The target is a DUF4296 domain-containing protein from Flavobacterium.

Target sequence: MKTGLALLSFLFLLTSCKDTGISKPKNLIEEDKMVDIIYDLALLEGIKVHNPANLQNVNSNEFVCKKYKIDSLQFVKSTQFYASDISNYKKMYEEVGKRIEKNKSYLDSIESKANKK

Starting nanobody, numbered sequentially along its chain: QVQLQESGGGLVQAGGSLRLSCAASGNTLGIIFTGWYRQAPGKEREFVAGIFLGLTFYADSVKGRFTISRDNAKNTVYLQMNSLKPEDTAVYYCAATLLSRLTNYWGQGTQVTVSS

Predicted starting complex, target first:
Amino acid sequence: MKTGLALLSFLFLLTSCKDTGISKPKNLIEEDKMVDIIYDLALLEGIKVHNPANLQNVNSNEFVCKKYKIDSLQFVKSTQFYASDISNYKKMYEEVGKRIEKNKSYLDSIESKANKK
Amino acid sequence: QVQLQESGGGLVQAGGSLRLSCAASGNTLGIIFTGWYRQAPGKEREFVAGIFLGLTFYADSVKGRFTISRDNAKNTVYLQMNSLKPEDTAVYYCAATLLSRLTNYWGQGTQVTVSS
């Protein structure tokens, strides 16, 4: 969530008007993988908020780059590209939210069945 | 509901090693974070080490000396503590965070005492 706001500001800072939001980077992260990354970031931020001592020194960009074996510039440029289509970027975040809700519902269902045994 | 039980604490000389265990029972599906915290007398509880989405994380004070690992078949997380110092003396708590609530479940704690 907060990454999206920073990326919108970042587009403004580049001042390369011809390149902002239109140019597809050479090593664009696939959209489905980008959704996976945003999902993991949402979980990380959720833990940081609810458990401030947990992972307090973990940088979100560093976490993503380490887990997915991508470089920081690739991640920044891919984020800029997807954020340039604000409607689609919102849909990507909505998909993350739906995935979180589905996973919670699934786990609650399994927990209910396990408690009966 | 998840129950966490720590074991492996005790008294050890400085420079020695201990291995803590945290066994999880109950509905352990949906645990997205498992970690260790410690609380020394007169101090606040502090993060020691954790596992989140396949990556391990350590407090600066324990990097290179402590190793966190997981045995999924046993639903058990371990903290291997090497090169122990008197400053490591504390009650060590296991914690787990579930996706469904994002709050911690806590173990009862196990005492680790490192003598000079």
């Amino acid at each position: 969530m907060k990454t999206g706001l920073a990326l919108l500001s970042f587009l403004f800072l580049l001042t390369s008007c011809k390149d902002t939001g239109i140019s597809k980077p050479k090593n664009l992260i696939e959209e489905d993988k980008m959704v996976d990354i945003i999902y993991d970031l949402a979980l990380l931020e959720g833990i940081k908020v609810h458990n401030p001592a947990n992972l307090q020194n973990v940088n979100s960009n560093e976490f993503v780059c380490k887990k997915y074996k991508i470089d920081s510039l690739q991640f920044v440029k891919s984020t800029q590209f997807y954020a340039s289509d604000i409607s689609n970027y919102k849909k990507m975040y909505e998909e993350v939210g739906k995935r979180i809700e589905k996973n919670k519902s699934y786990l609650d269902s399994i927990e209910s069945k396990a408690n009966k045994k | 509901q998840v129950q966490l039980q720590e074991s492996g604490g005790g008294l050890v000389q400085a420079g020695g090693s201990l291995r803590l265990s945290c066994a999880a029972s109950g509905n352990t599906l949906g645990i997205i974070f498992t970690g260790w915290y410690r609380q020394a007398p007169g101090k606040e509880r502090e993060f020691v080490a954790g596992i989140f989405l396949g990556l391990t994380f350590y407090a600066d004070s324990v990097k290179g000396r402590f190793t966190i690992s997981r045995d999924n078949a046993k639903n058990t997380v371990y903290l291997q503590m090497n090169s122990l110092k008197p400053e490591d003396t504390a009650v060590y708590y296991c914690a787990a965070t579930l996706l469904s609530r994002l709050t911690n479940y806590w173990g009862q704690g196990t005492q680790v005492t490192v003598s000079s």

Every structure and binding outcome described here is computed rather than measured.

The first round makes the substitution F33G in the binder's CDR1, where the phenylalanine rests against target I47, N54 and L55. When it is applied, contact with the target should weaken, so the starting design remains the parent, the design on which the next round builds. Glycine makes no lasting contact, and binder F52 loses target L43, L44 and F63. Removing the side chain probably loosens the neighboring hydrophobic packing too.

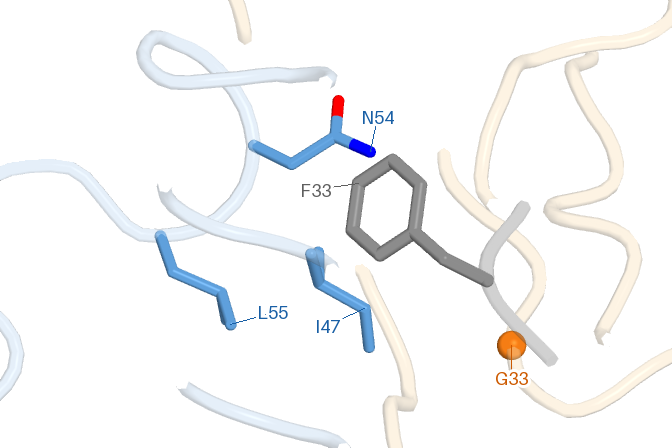
F33G beside target I47, N54 and L55, with the old side chain gray, the new one orange and target residues blue. Each close-up shows one of several predicted models, with close polar atoms joined by dashes; the description keeps to bonds found in a majority of the models.

Round two tries L99I in CDR3, where leucine lies along the target helix at N103, K104 and L107. With it in place, predicted binding is about the same as for the parent, which is retained. Isoleucine reaches target L43 and L107, apparently trading one set of nonpolar contacts for a comparable one.

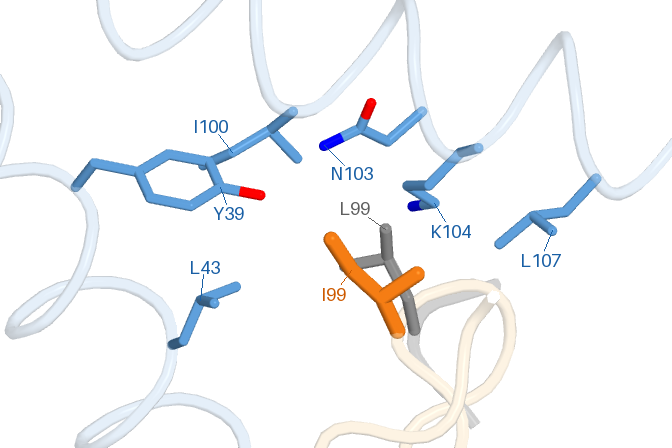
L99I among target L43, N103, K104 and L107.

Round three pairs T28I, at a CDR1 position without steady contact, with F57L in CDR2, whose ring covers target L55, V58 and F63. In this variant, modelled recognition roughly equals the parent's, and neither substitution is kept. Binder I28 remains unengaged, while L57 holds only target V58. New packing elsewhere, including binder F47 against target L55, may offset the loss.

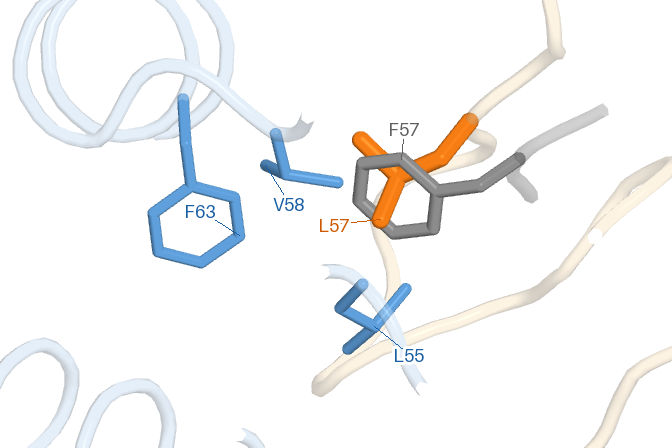
F57L beside target L55, V58 and F63.

Round four makes L55S in the binder's CDR2, where leucine touches target F63, K66 and K67. Binding-wise, the variant is predicted to be improved, and it becomes the parent. Serine keeps only target F63, while binder I32 gains target L43 and binder L53 loses target F63. A small polar group may suit the neighborhood of two lysines better than a greasy one.

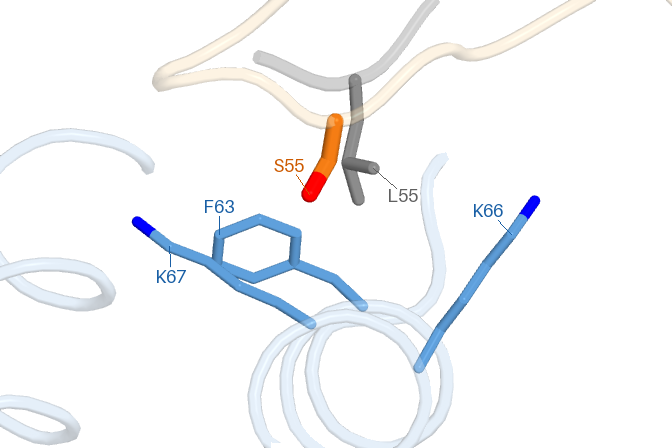
Binder L55S beside target F63, K66 and K67.

Round five combines F52W and N104D. Binder F52, in CDR2, nestles among target L43, L44, I47, L55 and F63, and N104, in CDR3, hydrogen-bonds to target N51 and N54. With both in place, predicted binding falls sharply, and the parent stands. No reliable bound arrangement emerges. Tryptophan may crowd the hydrophobic patch, or aspartate may disturb the hydrogen bonds, but their effects cannot be separated.

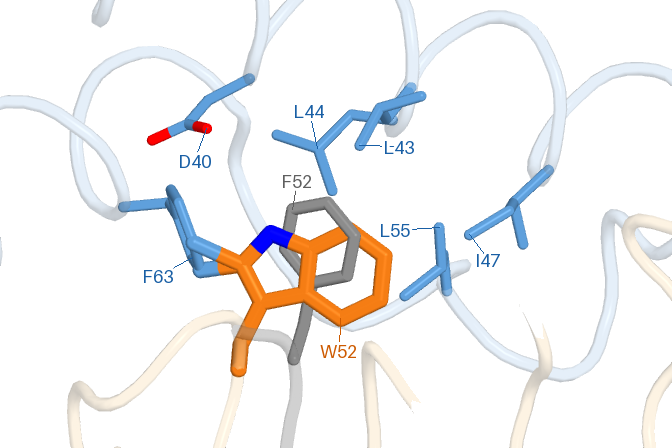
F52W with target L43, L44, I47, L55 and F63.

Round six tests N104E alone, replacing that same partner of target N51 and N54. When it is applied, contact with the target should weaken greatly, so it is dropped. Glutamate hydrogen-bonds to target N51, but the backbone bond to that residue and the bond to target N54 disappear. A longer, charged side chain seems to fit this target loop poorly.

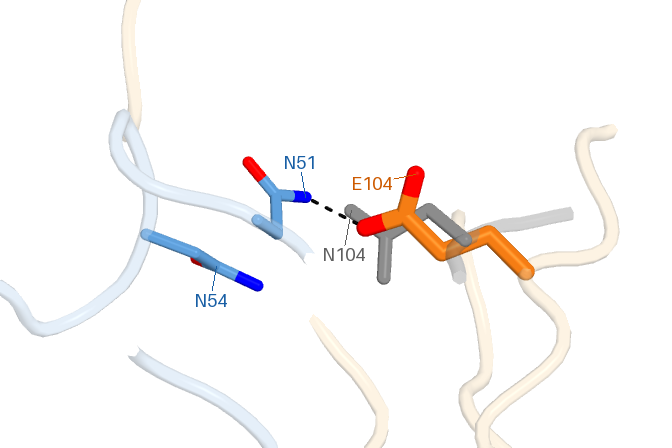
N104E beside target N51 and N54.

Round seven introduces N27F, T56Q and L102D. Binder N27 touches target E111, and T56 grazes target K66. In CDR3, L102 lies against target G46 and H50, with a backbone hydrogen bond to target N51. In this variant, computed recognition is poorer than in the parent, which stays. F27 adds target I110 and Q56 remains marginal, while D102 keeps only target H50. Charge near a largely nonpolar helix face could be costly, though no substitution is isolated.

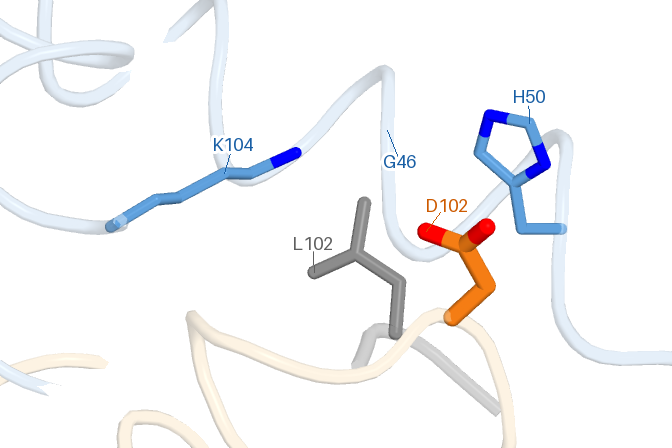
L102D with target G46, H50 and K104.

Round eight makes F52K, replacing the ring surrounded by target L43, L44, I47, L55 and F63. Binding-wise, the variant is predicted to be severely impaired and is set aside. It cannot be placed on the target with confidence, likely because lysine gives up aromatic packing and would bury a charge among hydrophobic residues.

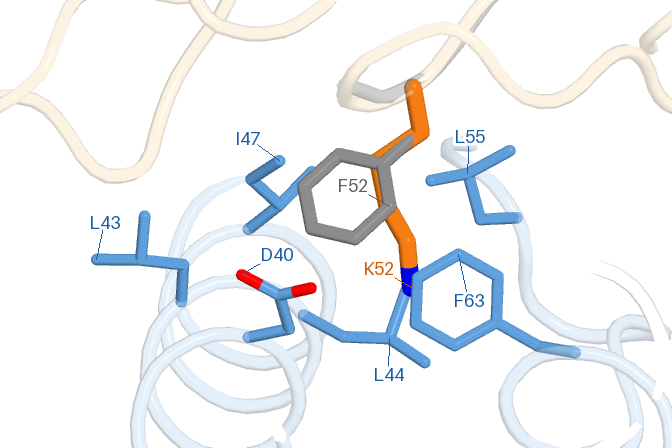
F52K, laid onto the parent's pose, among target L43, L44, I47, L55 and F63.

Round nine brings F33W, S55R and L102W. In the parent, F33 meets target N54 and L55, S55 meets target F63, and L102 meets target G46, H50 and N51. With all three in place, expected binding falls, and none is carried forward. W33 touches target I47 and L55, R55 adds target K67, and W102 spreads onto target L43 and I47. The binder shifts, and its Y37 switches hydrogen-bond partners from target N54 to N51. Three larger side chains together may be more than the original fit can accommodate.

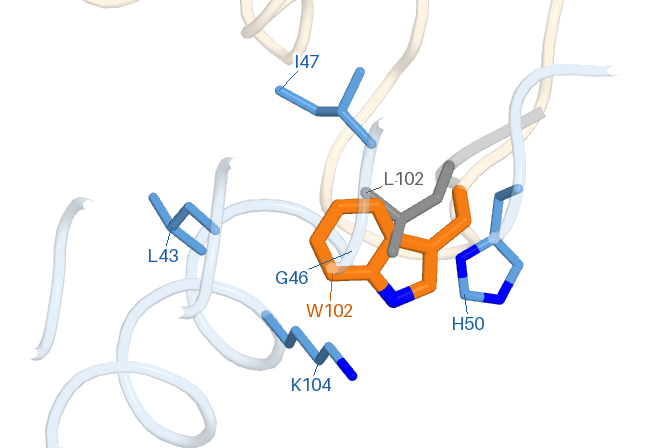
L102W with target L43, G46, I47 and H50.

Round ten joins the reversion S55L, beside target F63, with L102N, beside target G46 and H50. When these are applied, contact should weaken substantially, so the parent stays. The leucine regains target K66 and K67, while N102 loses target G46 but keeps H50 and the backbone bond to N51. Undoing the favorable serine probably explains part of the drop, and the asparagine may add to it.

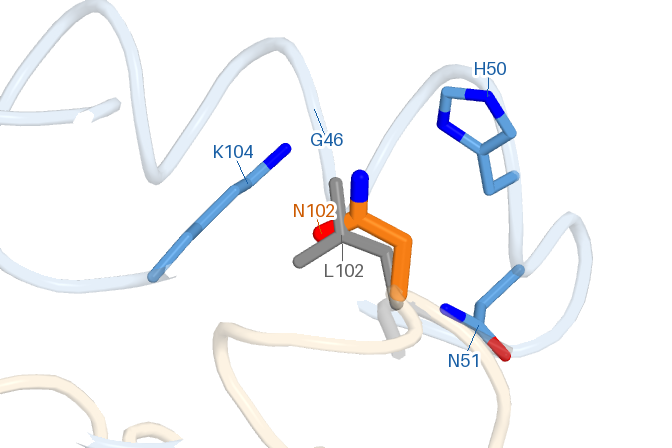
L102N beside target G46, H50 and N51.

Round eleven applies S55A, L99S and T103Q. Binder S55 touches target F63, L99 sits among target L43, N103, K104 and L107, and T103 leans on target H50. With these in place, modelled binding is far weaker than for the parent, and they are discarded. Alanine preserves its contact, but S99 offers only a hydrogen bond to target N103, and Q103 disengages. Lost CDR3 packing is a plausible cause.

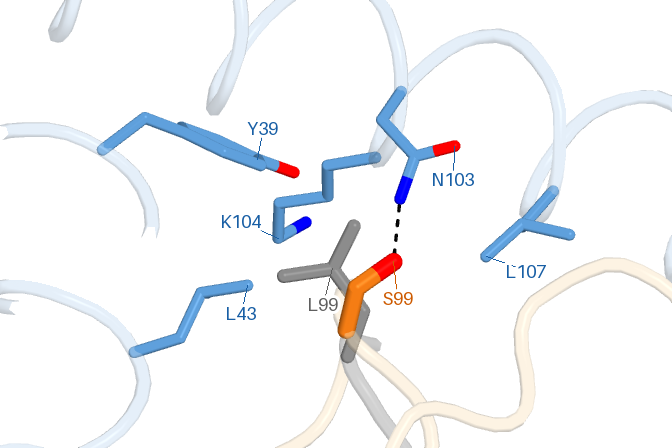
L99S among target L43, N103, K104 and L107.

Round twelve replaces two serines through S55G, next to target F63, and S100A, at a CDR3 position that just brushes target D108. In this variant, predicted recognition is poorer than in the parent, which is kept. G55 scarcely reaches target F63, A100 skims target K104, and binder N104 loses its backbone bond to target N51. Glycine may leave CDR2 too flexible, although either substitution could be responsible.

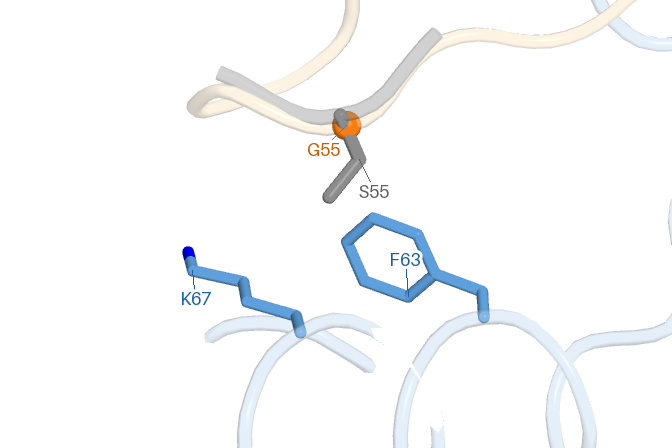
S55G beside target F63 and K67.

Round thirteen combines F52Y, F57M and L99W. Binder F52 occupies the hydrophobic patch around target L44 and I47, F57 covers target L55, V58 and F63, and L99 bridges target L43 and the helix bearing L107. Binding-wise, the variant is expected to be heavily impaired, and the parent stands. Without a trustworthy pose, contacts cannot explain the result, though enlarging two packed residues may cause crowding.

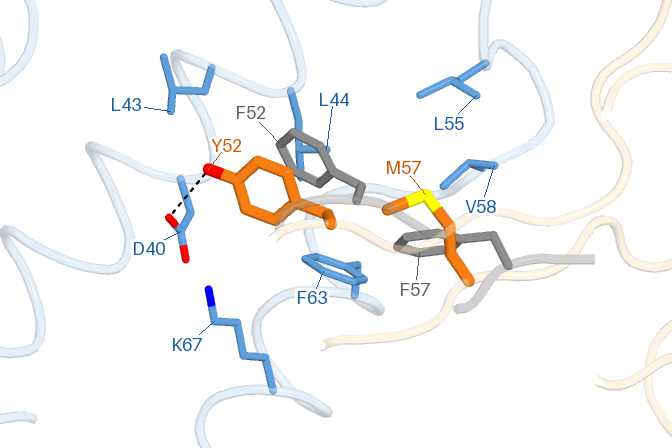
F52Y and F57M with target L43, L44, L55, V58 and F63.

Round fourteen pairs F57L, replacing the ring on target L55, V58 and F63, with S100K, where serine hardly reaches target D108. With both in place, predicted binding rises, making this the new parent. L57 touches target F63, while K100 lies along target K104 and L107 and forms salt bridges with target D108 and E111. Charge pairing with these acids, about a helical turn apart, is the likelier source of the gain, since the earlier F57L combination is neutral. Lysine is not tested alone, however.

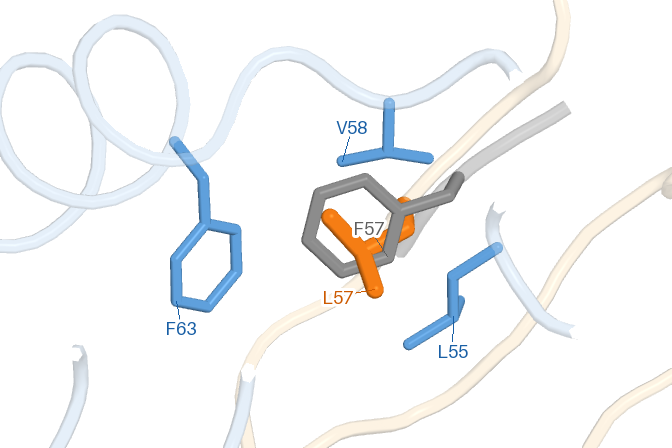
F57L with target L55, V58 and F63.

Round fifteen introduces F33L, T56P and L102F. Binder F33 contacts target N54 and L55, T56 grazes target F63, and L102 meets target G46, H50 and N51. When these are applied, contact with the target should strengthen, and all three pass into the parent. L33 moves to target I47, P56 stays peripheral, and F102 spans target L43, G46, I47 and H50. Binder F47 gains a backbone hydrogen bond to target N57, while binder N104 loses its bond to target N54. Broader nonpolar packing or a stiffer CDR2 could each contribute.

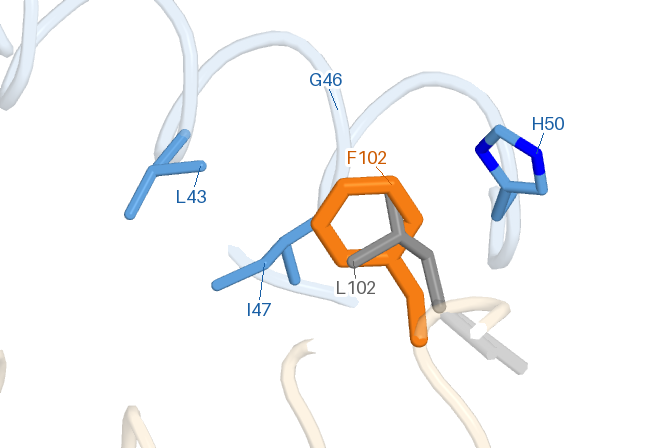
L102F with target L43, G46, I47 and H50.

Round sixteen tests F102T, replacing the ring that spans those helix residues. With it in place, computed binding is about the same as for the parent, so phenylalanine stays. Threonine touches only target H50, while binder L29 gains target L107 and binder K100 gains target K104. These contacts may compensate, and the ring appears dispensable, which cautions against crediting it with the preceding gain.

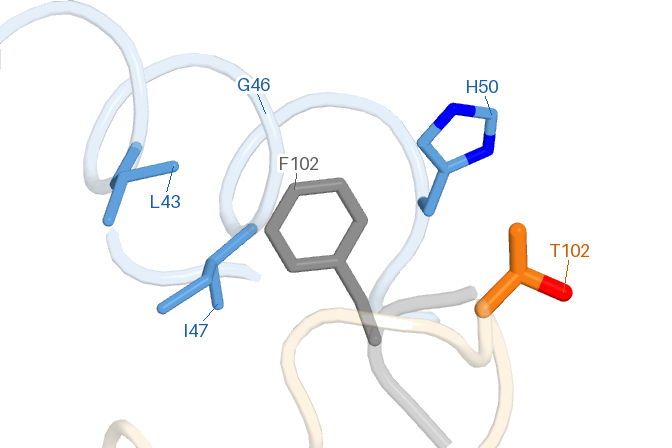
F102T with target L43, G46, I47 and H50.

Round seventeen combines S55V, where serine now touches target F63 and K67, with R101V in CDR3, where arginine skims target H50. In this variant, predicted recognition is poorer than in the parent, and neither is kept. V55 adds target K66 and V101 remains marginal, while binder F47 and D60 lose their backbone bonds to target N57. The result fits a cost for hydrophobic bulk at binder position 55, though losing arginine may also matter.

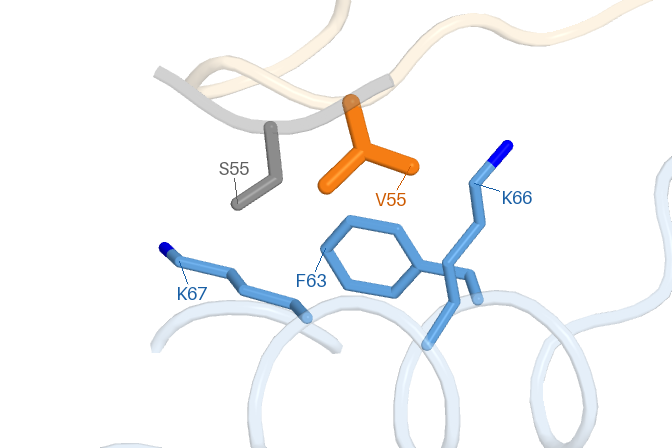
S55V beside target F63, K66 and K67.

The best design overall comes from round fifteen and carries F33L, L55S, T56P, F57L, S100K and L102F. It is predicted to bind far better than the starting nanobody, with a confidently modelled interface.

Final sequence: QVQLQESGGGLVQAGGSLRLSCAASGNTLGIILTGWYRQAPGKEREFVAGIFLGSPLYADSVKGRFTISRDNAKNTVYLQMNSLKPEDTAVYYCAATLLKRFTNYWGQGTQVTVSS

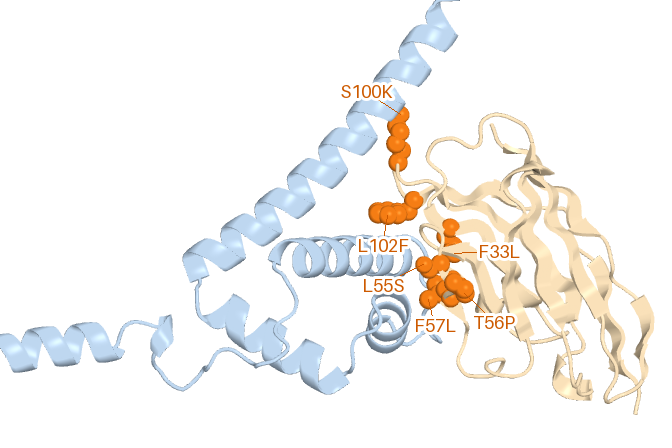
The final complex, with the target pale blue, the binder pale orange and side chains that differ from the start as orange spheres.

The predictions favor a binder that covers the hydrophobic surface of target L43, L44, I47, L55, V58 and F63. Phenylalanine at binder position 52 is central, supported by binder I32, F47 and L53, with leucine or phenylalanine at 33 and 57. Binder position 99 suits leucine or isoleucine. Around this core, the favored choices are serine at binder 55 and lysine at 100, facing target D108 and E111. The binder's framework supplies hydrogen bonds worth preserving, from Y37 to target N54 and from F47 and D60 to target N57. Binder position 102 accepts either phenylalanine or threonine.

The clearest things to avoid in the binder, each predicted to weaken binding on its own, are lysine at 52, glutamate at 104, glycine at 33 and leucine rather than serine at 55. Larger aromatics at 52, serine or tryptophan at 99, the other replacements tried for S55, and aspartate, asparagine or tryptophan at 102 are less certain liabilities, because they appear only alongside other substitutions.